Fitting a minibinder to a helical surface of ComFB

An exposed helix offers a binder little to reach into. At this site on the late competence development protein ComFB from Dethiobacter alkaliphilus, a strip of nonpolar side chains runs between charged and amide groups, and a binder must cover the strip while accommodating its polar borders. All structures and binding changes described here were predicted computationally, and none was confirmed by measurement.

Target sequence: MQIELRNLMEELVFQRLDEILASEQSDVCRCESCRMDIAAVALNELPSRYVVTQRGATYSKAEVLQIQRYVDVVAAVNKAVNLVRKNPRHEPNN

Starting binder sequence: NPVDEEDIRVFDITVEHEGFTPVVTAVVARRRDGTWIVVLLVEDEDGDIYRFTVTIEVPEDDFDDLREELQRLAQRLVERILRQ

The 84-residue binder laid a four-stranded sheet across target Ile67, Tyr70, Val71, Val74 and Ala75. At the margins, binder Asp12 and Arg51 formed salt bridges with target Arg16 and Asp72, respectively. Each variant was made from the best design so far and compared with it.

The first variant was T25I/V27E/E43Q. Binder Thr25 and Glu43 had hydrogen-bonded to target Asn78 and Asn82, while Val27, on the second strand, lay against target Ile67, Tyr70, Val71 and Val74. According to the structural model, these replacements greatly decreased binding. No reliable pose emerged. Burying a carboxylate at position 27 was a plausible cause, though it was not tested separately.

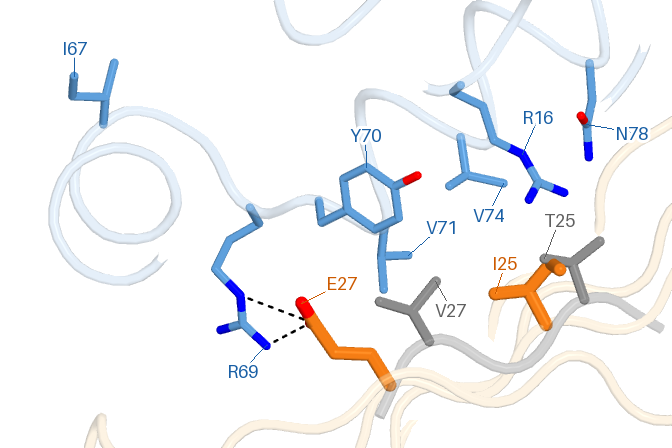
V27E and T25I are shown near target Tyr70, Val74 and Asn78, with old side chains gray, new ones orange and target residues blue. Throughout, dashed lines are the polar contacts of just the one model drawn; the description keeps to bonds found in a majority of the models.

In I8K/V39E/R51G, the binder's loop residue Ile8 had touched target Lys61 and Tyr70, Val39 had covered target Ile67 and Val71, and Arg51 had paired with target Asp72. The predictions indicated that this variant might well bind far less tightly. It could not be placed with confidence, perhaps because it charged two nonpolar positions while removing a salt bridge.

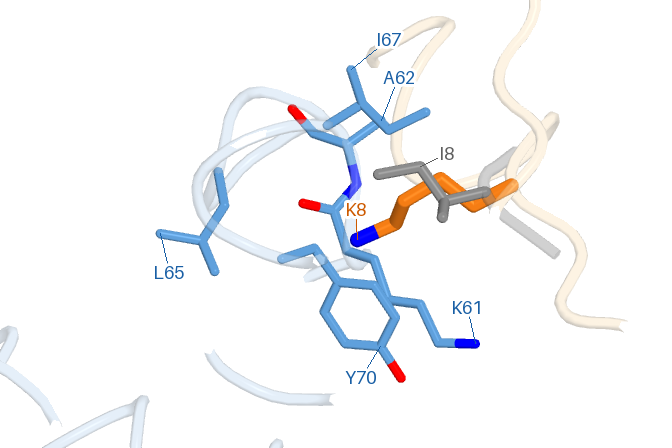
I8K is laid onto the earlier design's pose beside target Lys61 and Tyr70.

T25V/L41P/E45M changed binder Thr25, the partner of target Asn78; Leu41, which rested on target Val71, Val74 and Ala75; and Glu45, which had no steady contact. Predicted binding was severely impaired, with no dependable pose. Proline lacks a backbone amide hydrogen and may have disrupted the third strand.

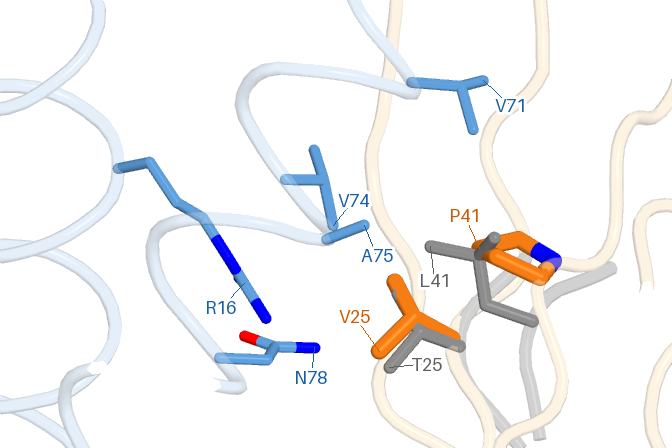
L41P and T25V appear with target Val71, Ala75 and Asn78.

V42L/E43M altered neighbors on the binder's third strand: Val42, without a steady contact, and Glu43, bonded to target Asn82. Scoring suggested better predicted binding, and both replacements were carried forward. Met43 lay against target Asn78, Lys79 and Asn82, while Leu42 stayed out of contact. The backbone of binder Glu45 gained a hydrogen bond to target Lys86, although binder Thr53 lost one to target Gln68. Even polar side chains have carbon-rich stems, and flexible methionine probably fitted along them.

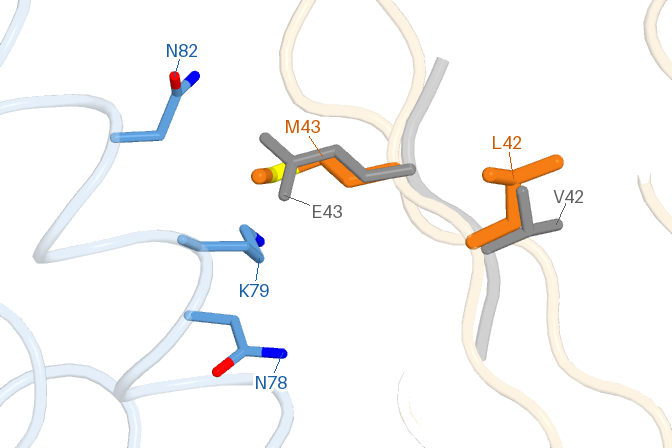
E43M and V42L are shown with target Asn78, Lys79 and Asn82.

Next came E5F/V39K/M43T. Binder Glu5 had grazed target Ala62, Val39 had touched target Val71, and Met43 had spanned target Asn78, Lys79 and Asn82. In the model, binding decreased sharply. Phe5 reached target Ile67 and Lys39 hydrogen-bonded to target Gln68, but Thr43 only brushed target Asn78. Lost packing and a charge beside the nonpolar strip probably outweighed the additions.

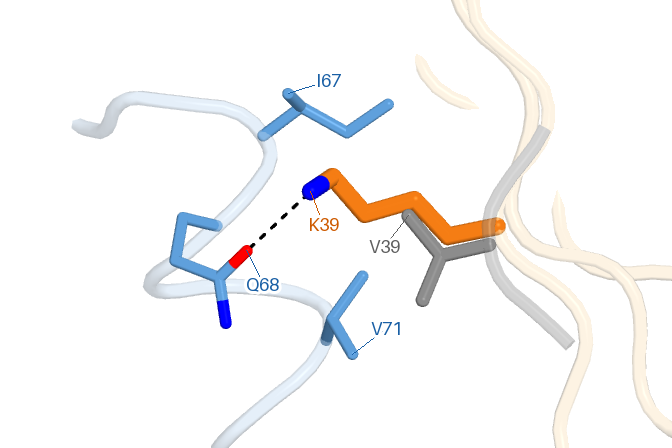
V39K is shown beside target Ile67, Gln68 and Val71.

V23N/T25S replaced binder Val23, which had no steady contact, and Thr25, bonded to target Asn78. By prediction, this variant might well bind as tightly as the best design so far, and it was not kept. Ser25 hydrogen-bonded to target Asn78 and Arg16, suggesting that its hydroxyl could stand in for threonine's here.

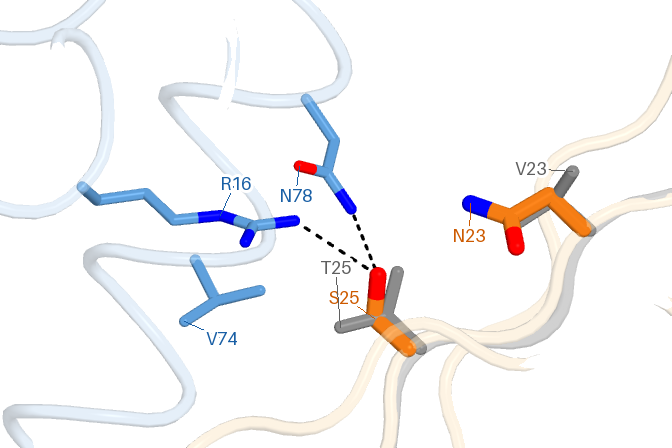
T25S and V23N appear with target Arg16, Val74 and Asn78.

D7E/A29L/M43F changed the noncontacting binder Asp7, Ala29 beside target Ile67, and Met43 along target Asn78, Lys79 and Asn82. Computed binding was greatly impaired. Leu29 still touched target Ile67, but Phe43 missed target Asn82, and the backbone bond to target Lys86 disappeared. A rigid ring may have followed this surface less well than methionine.

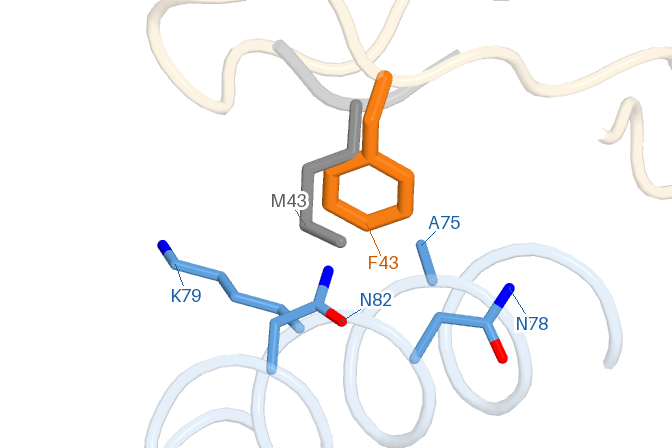
M43F is shown with target Asn78, Lys79 and Asn82.

In E5I/V39T/E57D, binder Glu5 had skimmed target Ala62, Val39 had met target Val71, and Glu57 had no steady partner. Scoring suggested essentially unchanged binding in the model, so the variant was set aside. Thr39 maintained the contact with target Val71, presumably because threonine shares valine's branched shape.

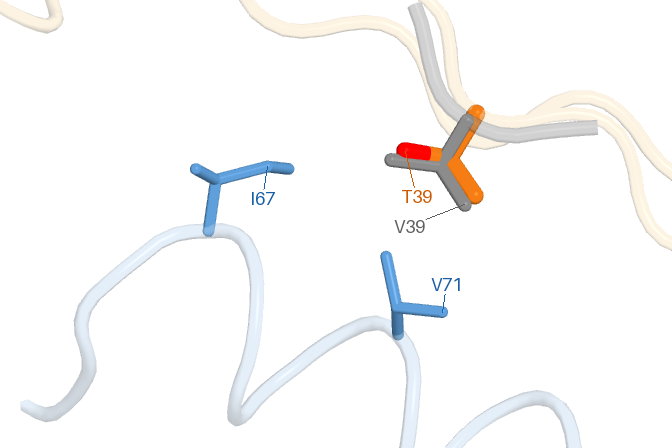
V39T appears beside target Ile67 and Val71.

V10M/V39M/M43T replaced binder Val10, against target Tyr70; Val39, against target Val71; and Met43, against target Asn78, Lys79 and Asn82. According to the model, binding fell steeply, and no trustworthy pose remained. Crowding under the sheet, shortening position 43, or both could have been responsible.

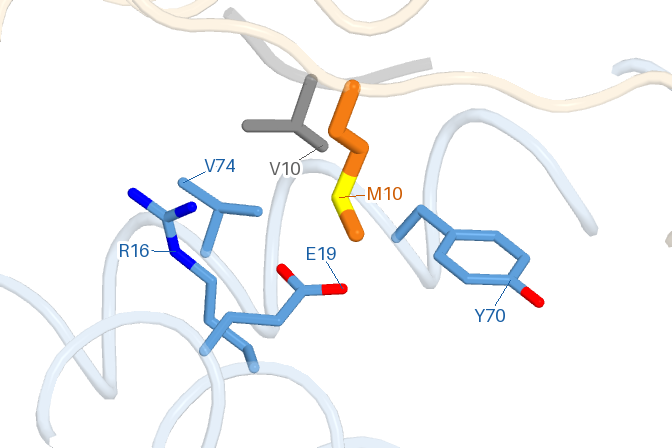
V10M is shown with target Arg16, Glu19, Tyr70 and Val74.

V10A/V39A trimmed the same two valines facing target Tyr70 and Val71. The calculation indicated that this variant might well bind less tightly. Ala39 still met target Val71, but Ala10 made only glancing contacts, so the smaller side chains probably left the interface underfilled.

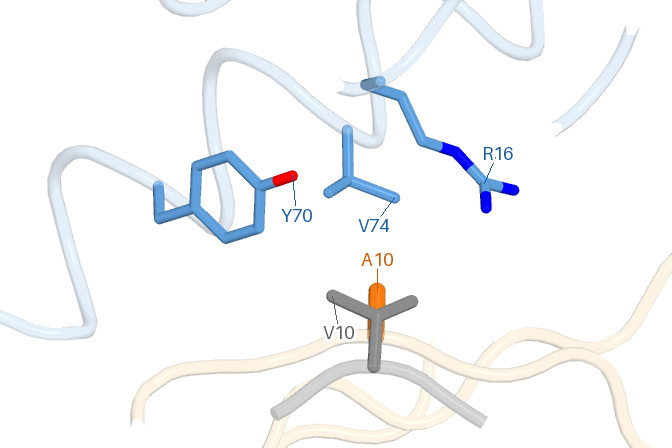
V10A appears with target Arg16, Tyr70 and Val74.

D4E/I8M/E68D changed two binder acids without steady contacts, along with Ile8, which touched target Lys61 and Tyr70. Predicted binding improved, and this became the best design so far. Met8 kept both contacts and added target Ala62, Gln66 and Ile67, while binder Arg51 and Thr53 gained hydrogen bonds to target Gln68. The reach of an unbranched side chain offered a likely explanation, although the three replacements were not separated.

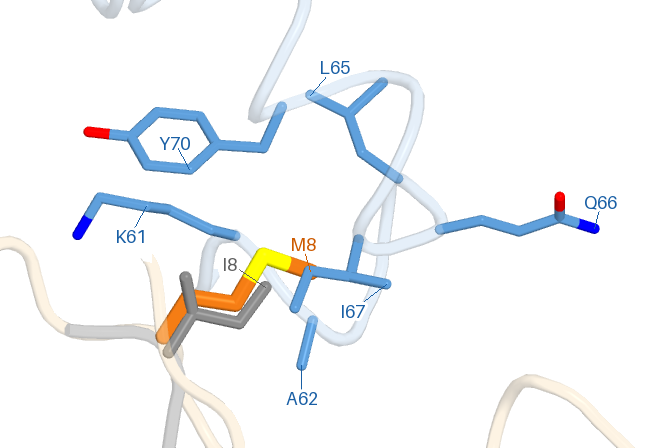
I8M is shown among target Lys61, Ala62, Gln66, Ile67 and Tyr70.

V3L/R83G altered residues near the binder's two ends, neither in steady contact. Scoring pointed to about the same predicted binding, and neither replacement was kept. Leu3 merely grazed target Ala62, probably burying too little surface to matter.

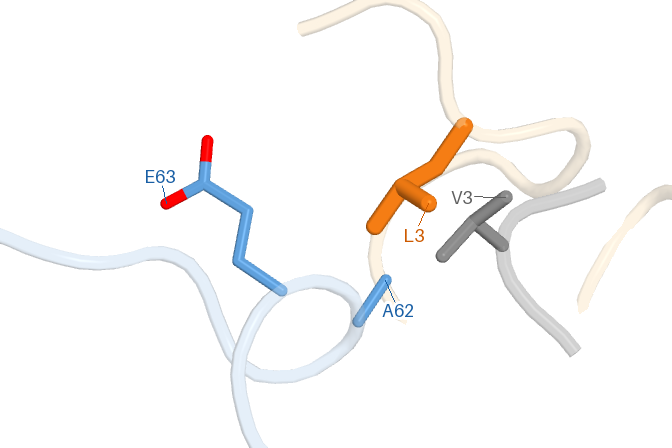
V3L is shown near target Ala62 and Glu63, with the old binder laid onto the new pose.

T25S/Q71E changed binder Thr25, bonded to target Asn78, and the noncontacting Gln71 in the binder's helix. In the structural model, binding decreased. Ser25 retained the hydrogen bond, while binder Met8 lost contact with target Gln66. This small shift did not clearly explain the result.

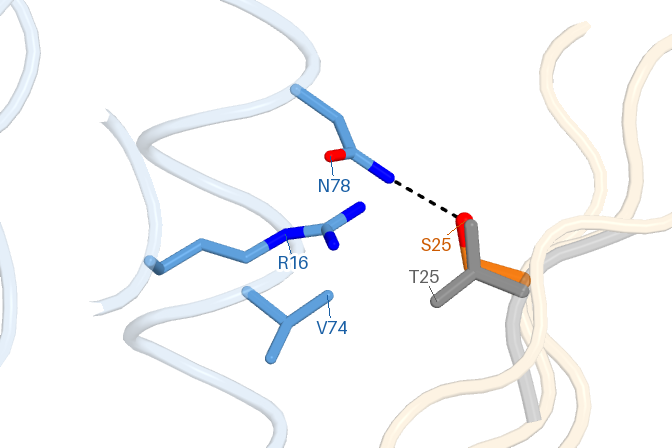
T25S appears with target Arg16, Val74 and Asn78.

M8F/T25F/R51Y introduced three aromatic rings. Binder Met8 had stretched from target Lys61 to Tyr70, Thr25 had bonded to target Asn78, and Arg51 had engaged target Gln68, Val71 and Asp72. By prediction, this variant might well bind far less tightly. Phe8 kept most of methionine's contacts, Phe25 leaned on target Asn78, and Tyr51 touched target Val71 and Ala75. This packing probably could not make up for the lost hydrogen bonds and salt bridge.

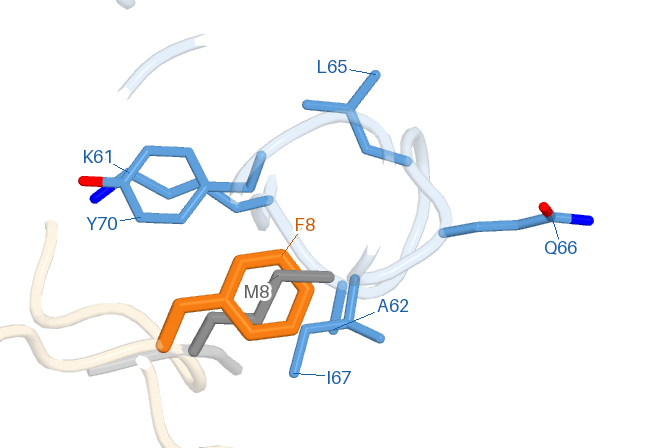
M8F is shown among target Lys61, Ala62, Ile67 and Tyr70.

E6L/T25S replaced binder Glu6, which had brushed target Ala62, and Thr25, the partner of target Asn78. Modelled binding was impaired. Ser25 again held target Asn78 and Leu6 only skimmed target Ala62, while the hydrogen bonds to target Gln68 were lost. Threonine's methyl group may have helped in this background, though serine had been tolerated alongside V23N.

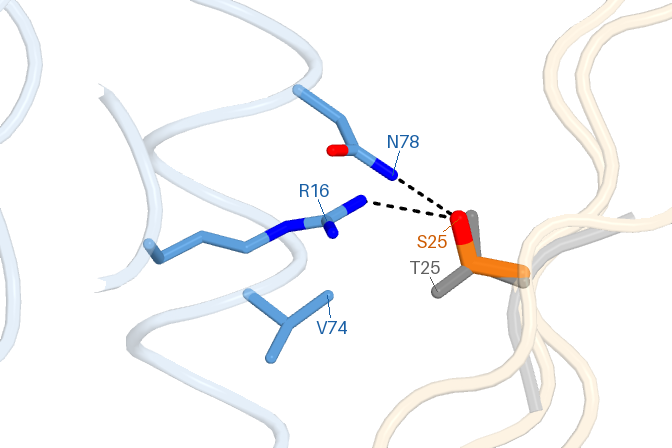
T25S is shown beside target Arg16, Val74 and Asn78.

D7E/M8I/L73I changed binder Asp7, now hydrogen-bonded to the backbone of target Lys61; Met8, against target Lys61, Ala62, Gln66, Ile67 and Tyr70; and the noncontacting Leu73. Scoring suggested poorer predicted binding. Glu7 had no steady partner, and Ile8 reached only target Ile67 and Tyr70, so the binder's loop had probably lost part of its hold.

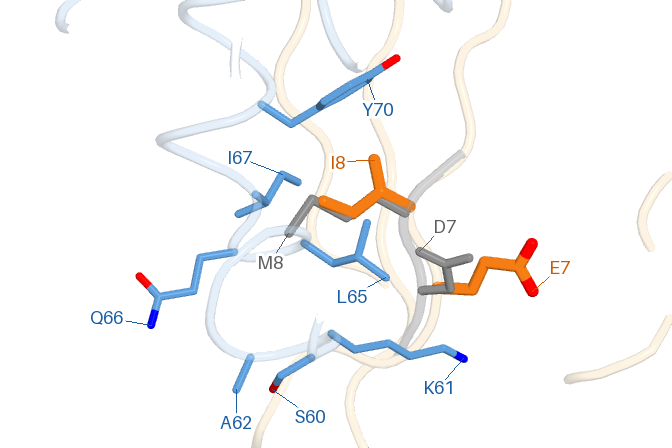
M8I and D7E appear with target Lys61, Ala62, Ile67 and Tyr70.

In P2D/E5R/M8I, binder Pro2 had lacked a steady contact, Glu5 had grazed target Ala62, Gln66 and Ile67, and Met8 had covered the same patch as before. According to the model, binding decreased. Arg5 found target Leu12 and Tyr59 and hydrogen-bonded to target Gln15, but Ile8 again met only target Ile67 and Tyr70, and the bonds to target Gln68 vanished. Both returns to isoleucine thus supported a role for Met8, though neither isolated it.

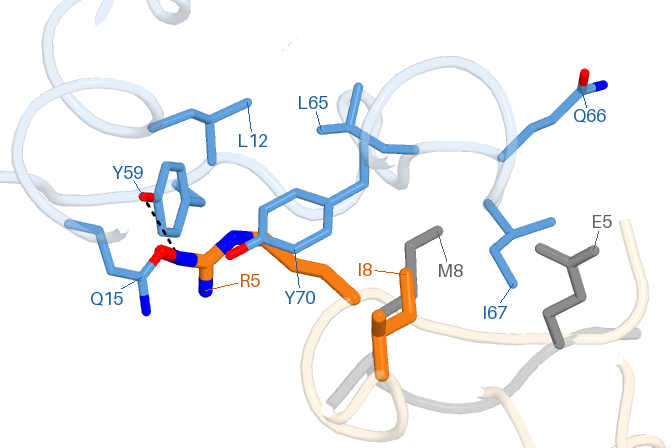
M8I and E5R are shown with target Leu12, Gln15, Tyr59, Ile67 and Tyr70.

The best design overall combined V42L/E43M with D4E/I8M/E68D. It was predicted to bind far better than the starting design, with a confidently modelled interface.

Final binder sequence: NPVEEEDMRVFDITVEHEGFTPVVTAVVARRRDGTWIVVLLLMDEDGDIYRFTVTIEVPEDDFDDLRDELQRLAQRLVERILRQ

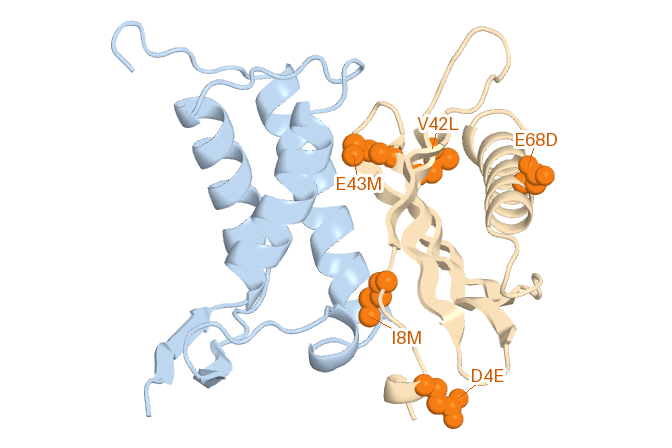
The whole final complex is shown with the target pale blue, the binder pale orange and side chains that differ from the start as orange spheres.

The predictions favored a nonpolar center of modestly sized side chains, with binder Val10, Val27, Ile37, Val39, Leu41 and Ile49 covering the strip from target Ile67 to Ala75. At either end they favored long, flexible side chains, represented by binder Met8 and Met43. Around the rim, the best design kept salt bridges from binder Asp12 and Arg51 to target Arg16 and Asp72, and hydrogen bonds from binder Asp7, Thr25 and Thr53 to target Lys61, Asn78 and Gln68, respectively. Although replacements always came in groups, the predictions argued against charges or alanine-sized gaps in the center, proline in a strand, a short or rigid side chain at position 43, and aromatic rings in place of the rim's polar groups.